# Binder substitutions against a bacterial nuclear transport factor 2 family protein

Target sequence: MSMNRAQALTALLGLPLLAQASAAEDATLALLRTQADRWDQAIVAKDRAAIEANMGADFRQIDGAGNLEDKASFVAGLLDPQLQIEPYTVEDFEIRLYGEVALLSGRTRMRGRYAGKAFESHYRYIDVYVRRNGIWQIVSVQISKIAP

Starting minibinder: MSEEDREEIRRIAKRLKESAAREAAAEGATEEQLQRALELIDELARKAKSPEAMKRAFLGGQLFPFLELIEFLEDQLAQ

Backbone model:
């Protein structure tokens, strides 16, 4: 059954509005997890259109060294032909939803090659998504490198 | 190479040196190791034929831990 149990119980038993709000929150969390996974896949695939579609025009990254990058610079770095990122997974993934703002956090051990040299980068991140005009877009990334 | 390109090279080099100093402190690097990295960044900026060389160095700074960045910068200069 595609509808979750809480949604089904709400429809059948006339459960209070709080149960319906919980079901809506669950749907939002599932949407954001899927959206984040697709963004990760687009990054590995170097799919510019998919990468940019997920991002707000006002996007910026704060990297582990405290530098700021805007959307154009961030995308250009991902599309560098000397950069190859292996498919990666996220550990400790968590979403905290605050109305029209969502905080997605996790820890990644990213591997790949850059300019002929293999790398492994271990970091914890926070991705900030906002909902505007009915869609969620990432507007901020901050990372903290985890020392080897 | 244009003056605009030279300005961009200097801006990127400055940002990379600031990043390297913060990372060196975070990773417990020695003052000697930090000084080596700063010298390599300055040399790369002097030899750069376009901002692209500095952009590659900067991305390396984001991908590699500080202690591995020194070797990466040495490799970039050898090319």

All structures and outcomes described here were computed from models of the binding interface, not measured.

## Candidate 1: Arg56Tyr/Phe64Met

Arg56Tyr/Phe64Met weakened predicted binding relative to the starting design. The binder's Arg56, in helix 3, had made a backbone hydrogen bond to target Tyr114. Its Phe64, in a loop, had rested against target Tyr114, Lys117 and Phe119, with a backbone hydrogen bond to Lys145. The candidate could not be placed reliably on the target. Flexible methionine may suit that aromatic patch less well than a flat ring, but either substitution could have been responsible.

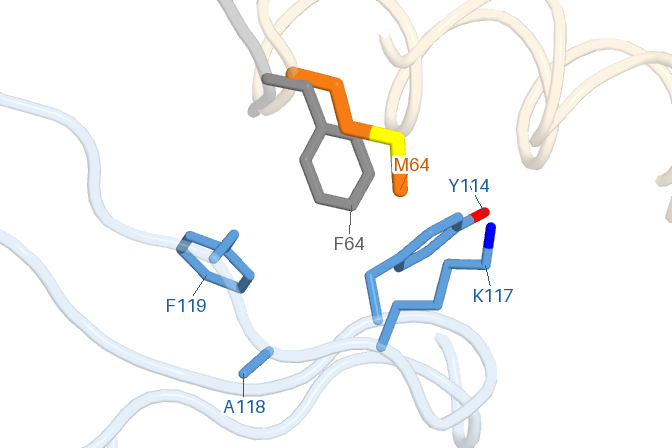
Phe64Met is shown near target Tyr114, Lys117 and Phe119, with the old side chain gray, the new one orange and target residues blue. The close-ups each come from a single predicted structure, whose polar contacts are dashed; the text counts only contacts that most of the models share.

## Candidate 2: Arg15Asp/Phe64Leu

The calculation disfavored Arg15Asp/Phe64Leu. The binder's Arg15, in helix 1, had only grazed target Asn67, and aspartate reversed its charge. Leucine kept binder position 64 hydrophobic but again removed the ring. No dependable binding mode emerged, and the starting design remained the running best.

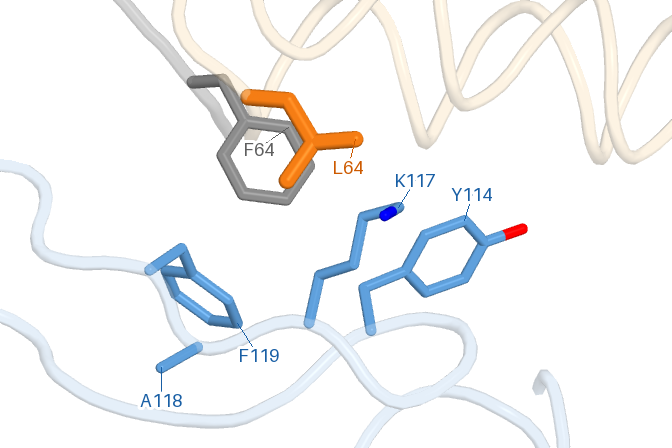
Phe64Leu is shown with target Tyr114, Lys117 and Phe119.

## Candidate 3: Arg15Lys/Leu67Glu

With Arg15Lys/Leu67Glu, predicted affinity increased greatly, and this became the running best. Where arginine had made only glancing contact, binder Lys15 formed a salt bridge with target Glu69 and a hydrogen bond to the backbone of target Leu68. Binder position 67, in helix 4, had no consistent contact before or after.

Elsewhere, binder Leu59 met target Gly77 and binder Gln62 hydrogen-bonded to target Asp63, while the backbone bonds from binder Gly61 and Gln62 to target Lys145 disappeared. Lysine's compact charged tip plausibly suited this strand of the target, although Glu67 may also have contributed.

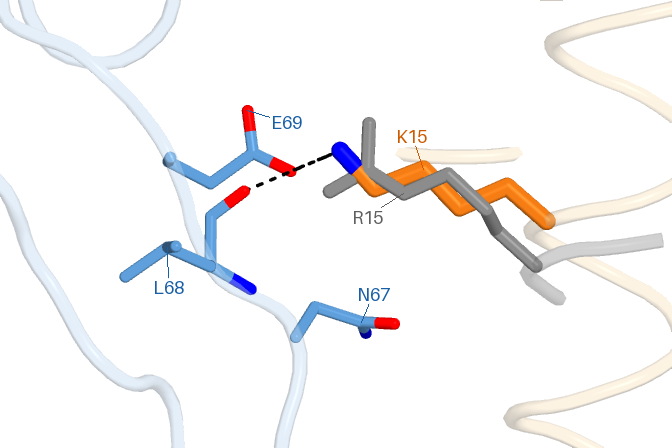
Arg15Lys is shown beside target Asn67, Leu68 and Glu69.

## Candidate 4: Arg56Lys/Gln62Asp

Predicted binding was much weaker with Arg56Lys/Gln62Asp, and the model found no convincing complex. Lysine preserved the charge of binder Arg56, which had the backbone bond to target Tyr114. Aspartate replaced the helix 3 glutamine that bonded to target Asp63, so repulsion between like charges was a possible cause.

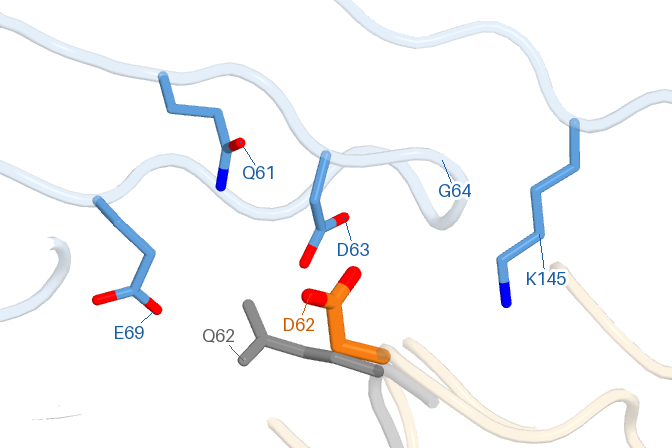
Gln62Asp is shown among target Gln61, Asp63, Glu69 and Lys145.

## Candidate 5: Lys15Met/Arg56Tyr

Lys15Met/Arg56Tyr was strongly disfavored by the calculation. Methionine resembles lysine in shape but lacks the amino group that had engaged target Leu68 and Glu69. Tyrosine removed another positive charge at binder position 56, near target Asp80. Either loss might explain why the binder had no credible placement.

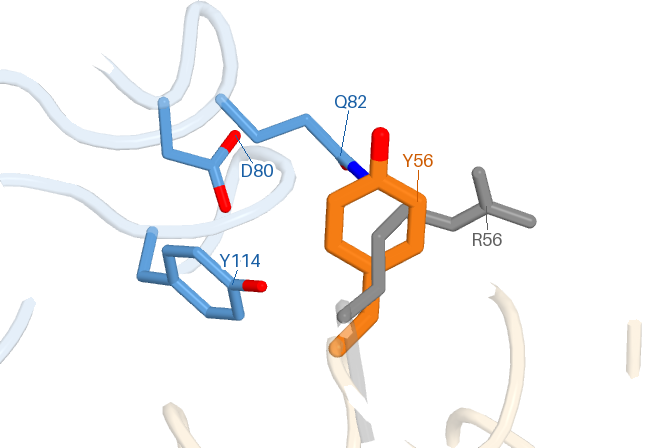
Arg56Tyr is shown near target Asp80, Gln82 and Tyr114.

## Candidate 6: Leu59Arg

Leu59Arg left predicted affinity essentially unchanged and was not carried forward. The binder's Leu59, in helix 3, had lain against target Gly77, Asp80 and Tyr114. Arginine kept those contacts, presumably through its long hydrocarbon stem, and added a salt bridge to Asp80. However, binder Arg56 lost its backbone bond to Tyr114, which may have offset any gain.

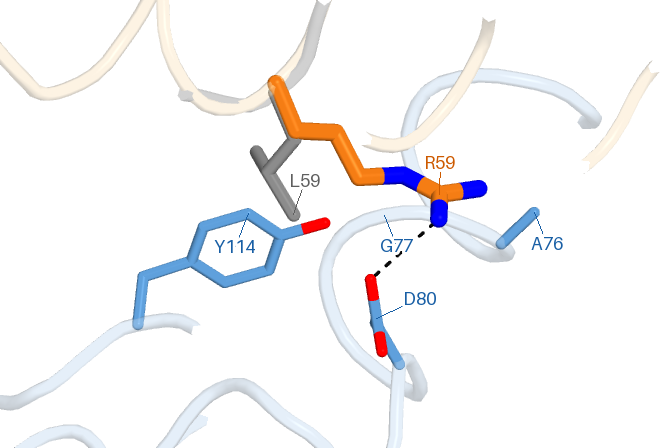
Leu59Arg is shown with target Gly77, Asp80 and Tyr114.

## Candidate 7: Gln62Glu/Leu63Ala

Predicted affinity fell sharply with Gln62Glu/Leu63Ala, and the binding geometry became uncertain. Glutamate put a negative charge where the binder had hydrogen-bonded to target Asp63. Alanine removed most of binder Leu63, the helix 3 side chain that had nestled against target Tyr114 and Phe119. Charge repulsion and lost hydrophobic contact were both plausible causes.

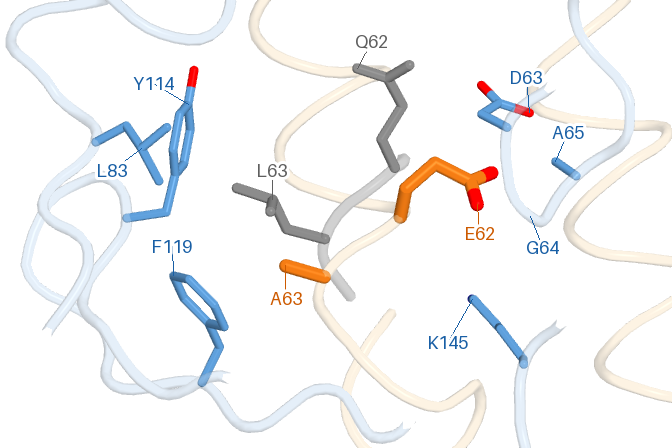
Gln62Glu/Leu63Ala is shown with target Asp63, Tyr114 and Phe119.

## Candidate 8: Arg22Leu/Phe58Leu

Arg22Leu/Phe58Leu gave weaker predicted binding. The binder's Arg22, in helix 1, had hydrogen-bonded to target Asn67 and the backbone of Ala65; leucine, with no polar group, made no lasting contact. In helix 3, binder Phe58 had covered target Asn67 and Glu69, whereas the smaller leucine only brushed Asn67. Binder Gly61 and Gln62 regained their backbone bonds to target Lys145, but these apparently did not compensate.

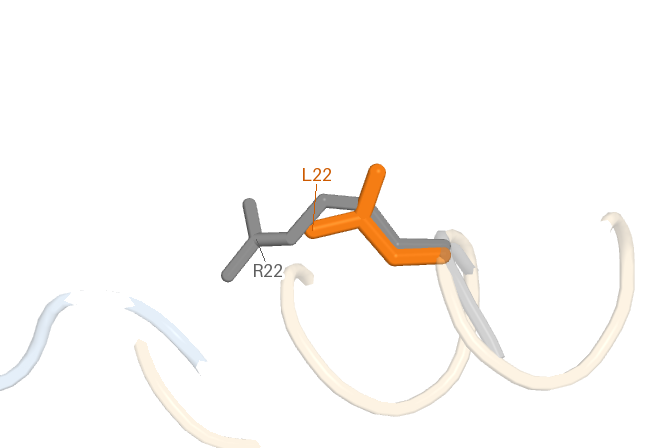
Arg22Leu is shown with the old binder overlaid on the new pose and no target residue near enough to draw.

## Candidate 9: Arg22Glu/Gln62His

The calculation strongly disfavored Arg22Glu/Gln62His. Glutamate could not donate the hydrogen bonds that binder Arg22 had offered target Ala65 and Asn67. Histidine put a rigid ring in place of the flexible amide that had reached target Asp63. Without a trustworthy model of the complex, neither explanation could be checked.

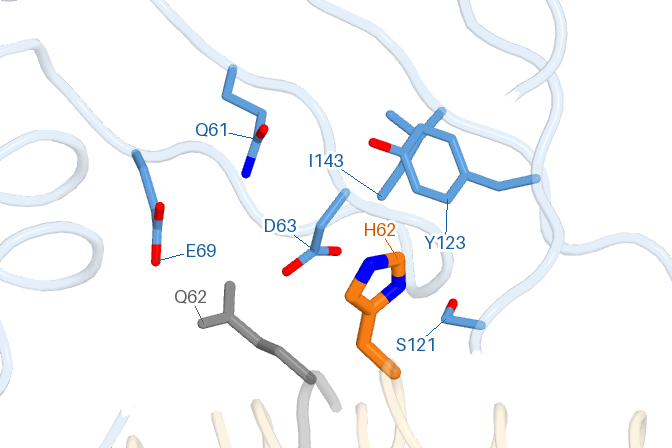
Gln62His is shown near target Gln61, Asp63 and Glu69.

## Candidate 10: Leu59Gln/Phe64Met

For Leu59Gln/Phe64Met, predicted affinity decreased steeply. Glutamine altered the binder's contact with target Gly77, Asp80 and Tyr114, and methionine replaced the ring beside target Tyr114, Lys117 and Phe119. As with the earlier replacements of binder Phe64, no reliable complex formed. This suggested that the ring mattered, though it had never been changed alone.

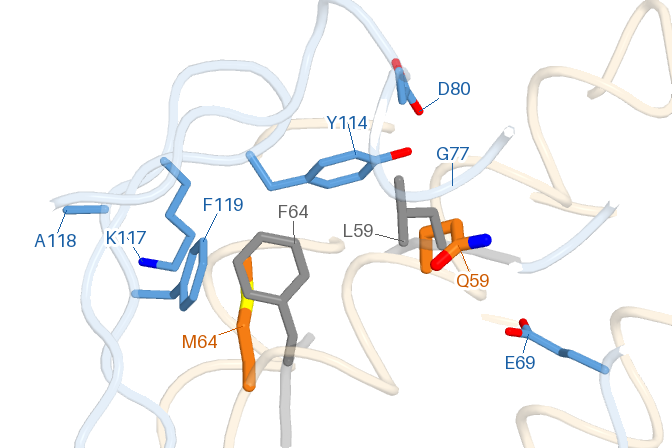
Leu59Gln/Phe64Met is shown with target Gly77, Asp80, Tyr114, Lys117 and Phe119.

## Candidate 11: Leu59His/Leu63Met

Leu59His/Leu63Met lowered predicted affinity. Binder His59 kept the leucine's contacts, reached target Leu83 and hydrogen-bonded to target Asp80. Binder Met63 still lay against target Tyr114 and Phe119, and binder Ser19 gained a hydrogen bond to target Asn67. The contacts did not explain the decrease: a richer network was not necessarily a better one.

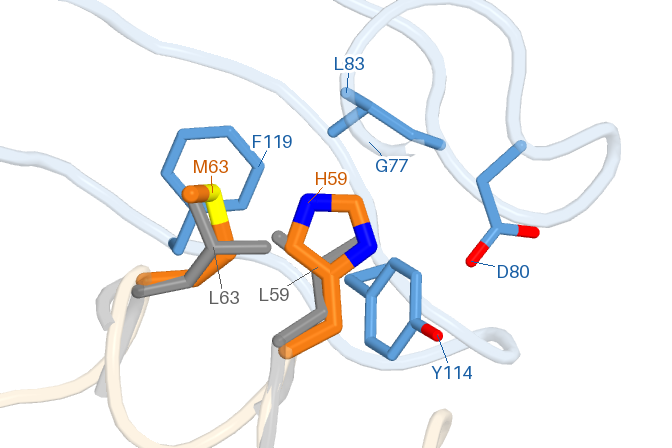
Leu59His/Leu63Met is shown with target Asp80, Leu83, Tyr114 and Phe119.

## Candidate 12: Lys15Tyr

Predicted binding became far weaker with Lys15Tyr, and the binder could no longer be positioned with confidence. Bulky, neutral tyrosine could not reproduce the salt bridge to target Glu69 and probably suited the Leu68 backbone poorly. As a single substitution, it isolated the importance of binder position 15. Charge alone seemed insufficient there, since the original arginine had not formed those interactions.

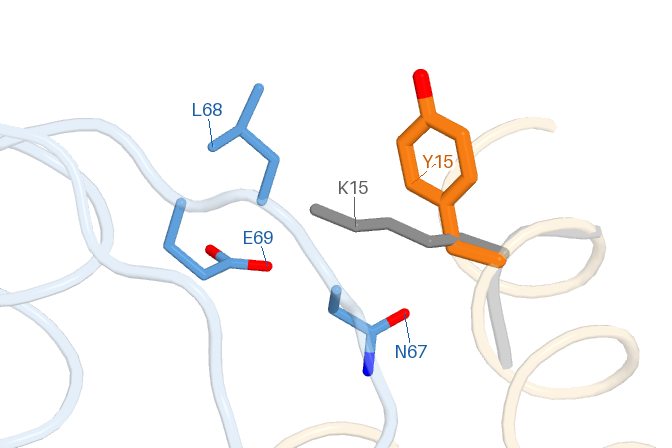
Lys15Tyr is shown near target Asn67, Leu68 and Glu69, with the variant overlaid on the earlier design's pose.

## Candidate 13: Lys55Pro

Lys55Pro was disfavored by the calculation. The binder's Lys55, in helix 3, had no persistent target contact, and proline only skimmed target Tyr114. Yet the whole binder shifted: its Phe58 left target Asn67 for Gly77, and its Leu59 lost Gly77. Proline restricts the backbone and lacks an amide hydrogen, so it may have disturbed the helix that presented these side chains.

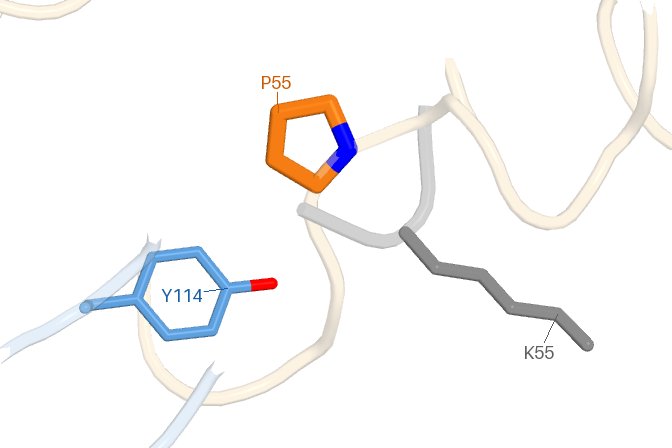
Lys55Pro is shown near target Tyr114, with the old binder overlaid on the new pose.

## Candidate 14: Arg6Lys/Gln62Lys

Arg6Lys/Gln62Lys strengthened predicted binding and became the running best. Binder position 6, in helix 1, made no regular contact with either side chain. At binder position 62, glutamine's hydrogen bond to target Asp63 gave way to salt bridges with target Asp63 and Glu69 and a hydrogen bond to target Gln61. Binder Phe72 also gained contact with target Lys117. A positive charge beside these acids was a reasonable explanation, though Gln62Lys was not tested alone.

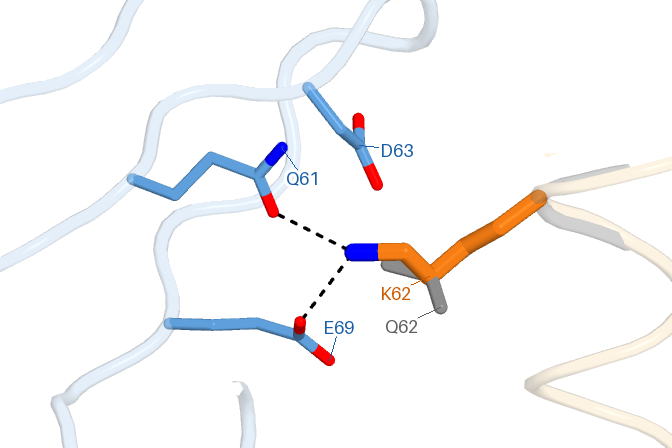
Gln62Lys is shown with target Gln61, Asp63 and Glu69.

## Candidate 15: Arg56Lys/Leu59Pro

A large drop in predicted affinity followed Arg56Lys/Leu59Pro. By now, binder Arg56 only lightly touched target Asp80, Gln82 and Tyr114. Proline removed the leucine side chain spanning target Gly77, Asp80 and Tyr114 and may have distorted helix 3. The complex was too uncertain to interpret, and a cost from the lysine could not be excluded.

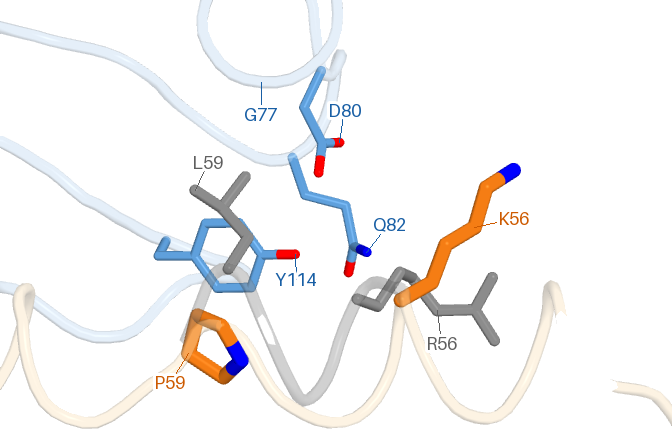
Arg56Lys/Leu59Pro is shown with target Gly77, Asp80, Gln82 and Tyr114.

## Candidate 16: Arg56Gln/Gly60Pro

Predicted binding was weaker with Arg56Gln/Gly60Pro. Binder Gln56 made only faint contact with target Ala76 and Asp80, while binder Pro60 pressed against target Tyr114, which glycine had merely grazed. However, binder Lys62 lost its hydrogen bond to target Gln61 and its salt bridge to Asp63. Proline in helix 3 may have displaced that nearby lysine, although the two substitutions could not be separated.

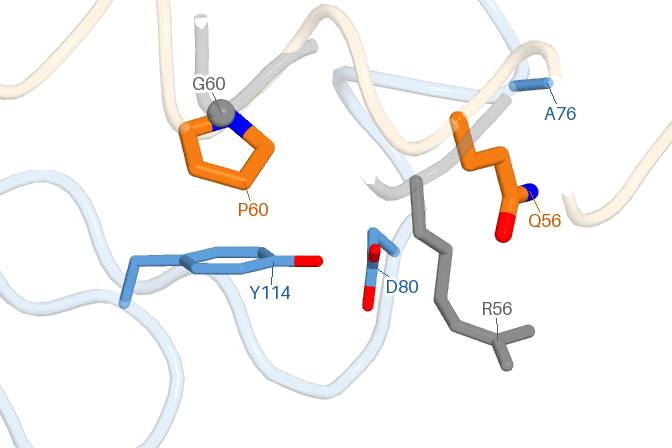
Arg56Gln/Gly60Pro is shown near target Ala76, Asp80 and Tyr114, with the old binder overlaid on the new pose.

## Candidate 17: Glu23Met

The calculation favored Glu23Met, making it the running best. The binder's Glu23, in helix 1, had touched target Ala65 and formed a salt bridge with target Lys145. Methionine kept the Ala65 contact without the bridge, and binder Phe72, in helix 4, gained contact with target Ala115. A nonpolar side chain probably suited the alanine better, and the bridge may have been worth little once the cost of stripping water from its charges was paid.

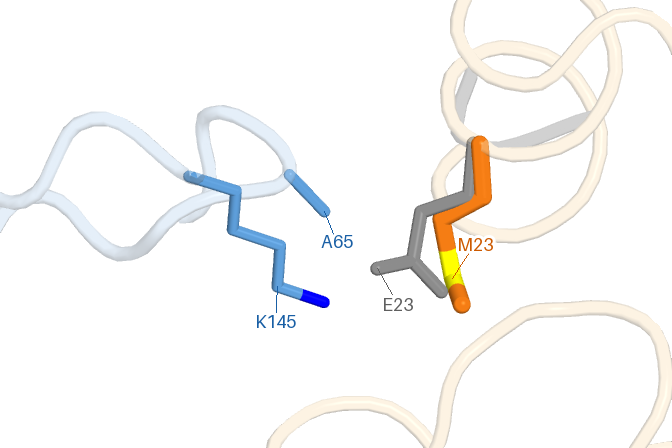
Glu23Met is shown with target Ala65 and Lys145.

## Candidate 18: Gly61Ser/Lys62Gln

Predicted affinity increased with Gly61Ser/Lys62Gln, and both substitutions were kept. Binder Ser61, in helix 3, only brushed target Lys145, as glycine had. The restored Gln62 gave up lysine's salt bridges and its bond to target Gln61, and again hydrogen-bonded to target Asp63. Meanwhile, binder Lys15 recovered its salt bridge with target Glu69, and binder Phe58 settled against that same glutamate.

The two lysines may have competed for Glu69, or serine may have steadied the helix. Either way, a positive charge at binder position 62 was not required.

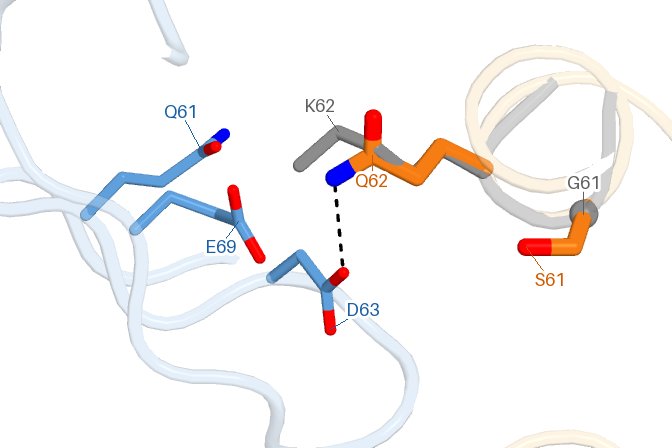
Gly61Ser/Lys62Gln is shown near target Gln61, Asp63 and Glu69.

## The final design

Candidate 18 was the overall best, with much stronger predicted binding than the start and a confidently modelled interface. It carried Arg6Lys/Arg15Lys/Glu23Met/Gly61Ser/Leu67Glu.

Final sequence: MSEEDKEEIRRIAKKLKESAARMAAAEGATEEQLQRALELIDELARKAKSPEAMKRAFLGSQLFPFEELIEFLEDQLAQ

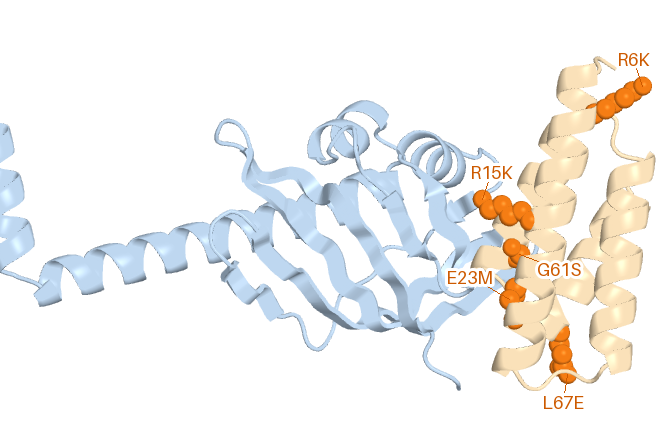
The final complex is shown with the target pale blue, the binder pale orange and side chains that differ from the start as orange spheres.

## What the predictions favored against this target

On the target's polar stretch from Asp63 to Glu69, the predictions favored well-placed hydrogen-bond donors. Binder Lys15 paired with Glu69, binder Ser19 and Arg22 bonded to Asn67, and Arg22 also reached the Ala65 backbone. Binder position 62 suited a flexible donor, glutamine or lysine, facing Asp63. Nonpolar contact helped here too, with binder Phe58 covering Asn67 and Glu69 and methionine preferred to glutamate at position 23, near Ala65.

Around target Tyr114 and Phe119, the favored designs kept hydrophobic and aromatic side chains: binder Leu59, Leu63, Phe64 and Phe72. Binder Arg56 also lay against Tyr114, and binder Glu71 formed a salt bridge with target Lys117. Position 59 tolerated arginine without benefit.

The calculation disfavored replacing binder Lys15 with tyrosine and, in paired substitutions, placing acids at position 62, shrinking Phe58 or Leu63, or replacing Arg22, Arg56 or Phe64. Every candidate with a new proline in helix 3 was also disfavored. Extra salt bridges and hydrogen bonds did not by themselves ensure stronger predicted binding.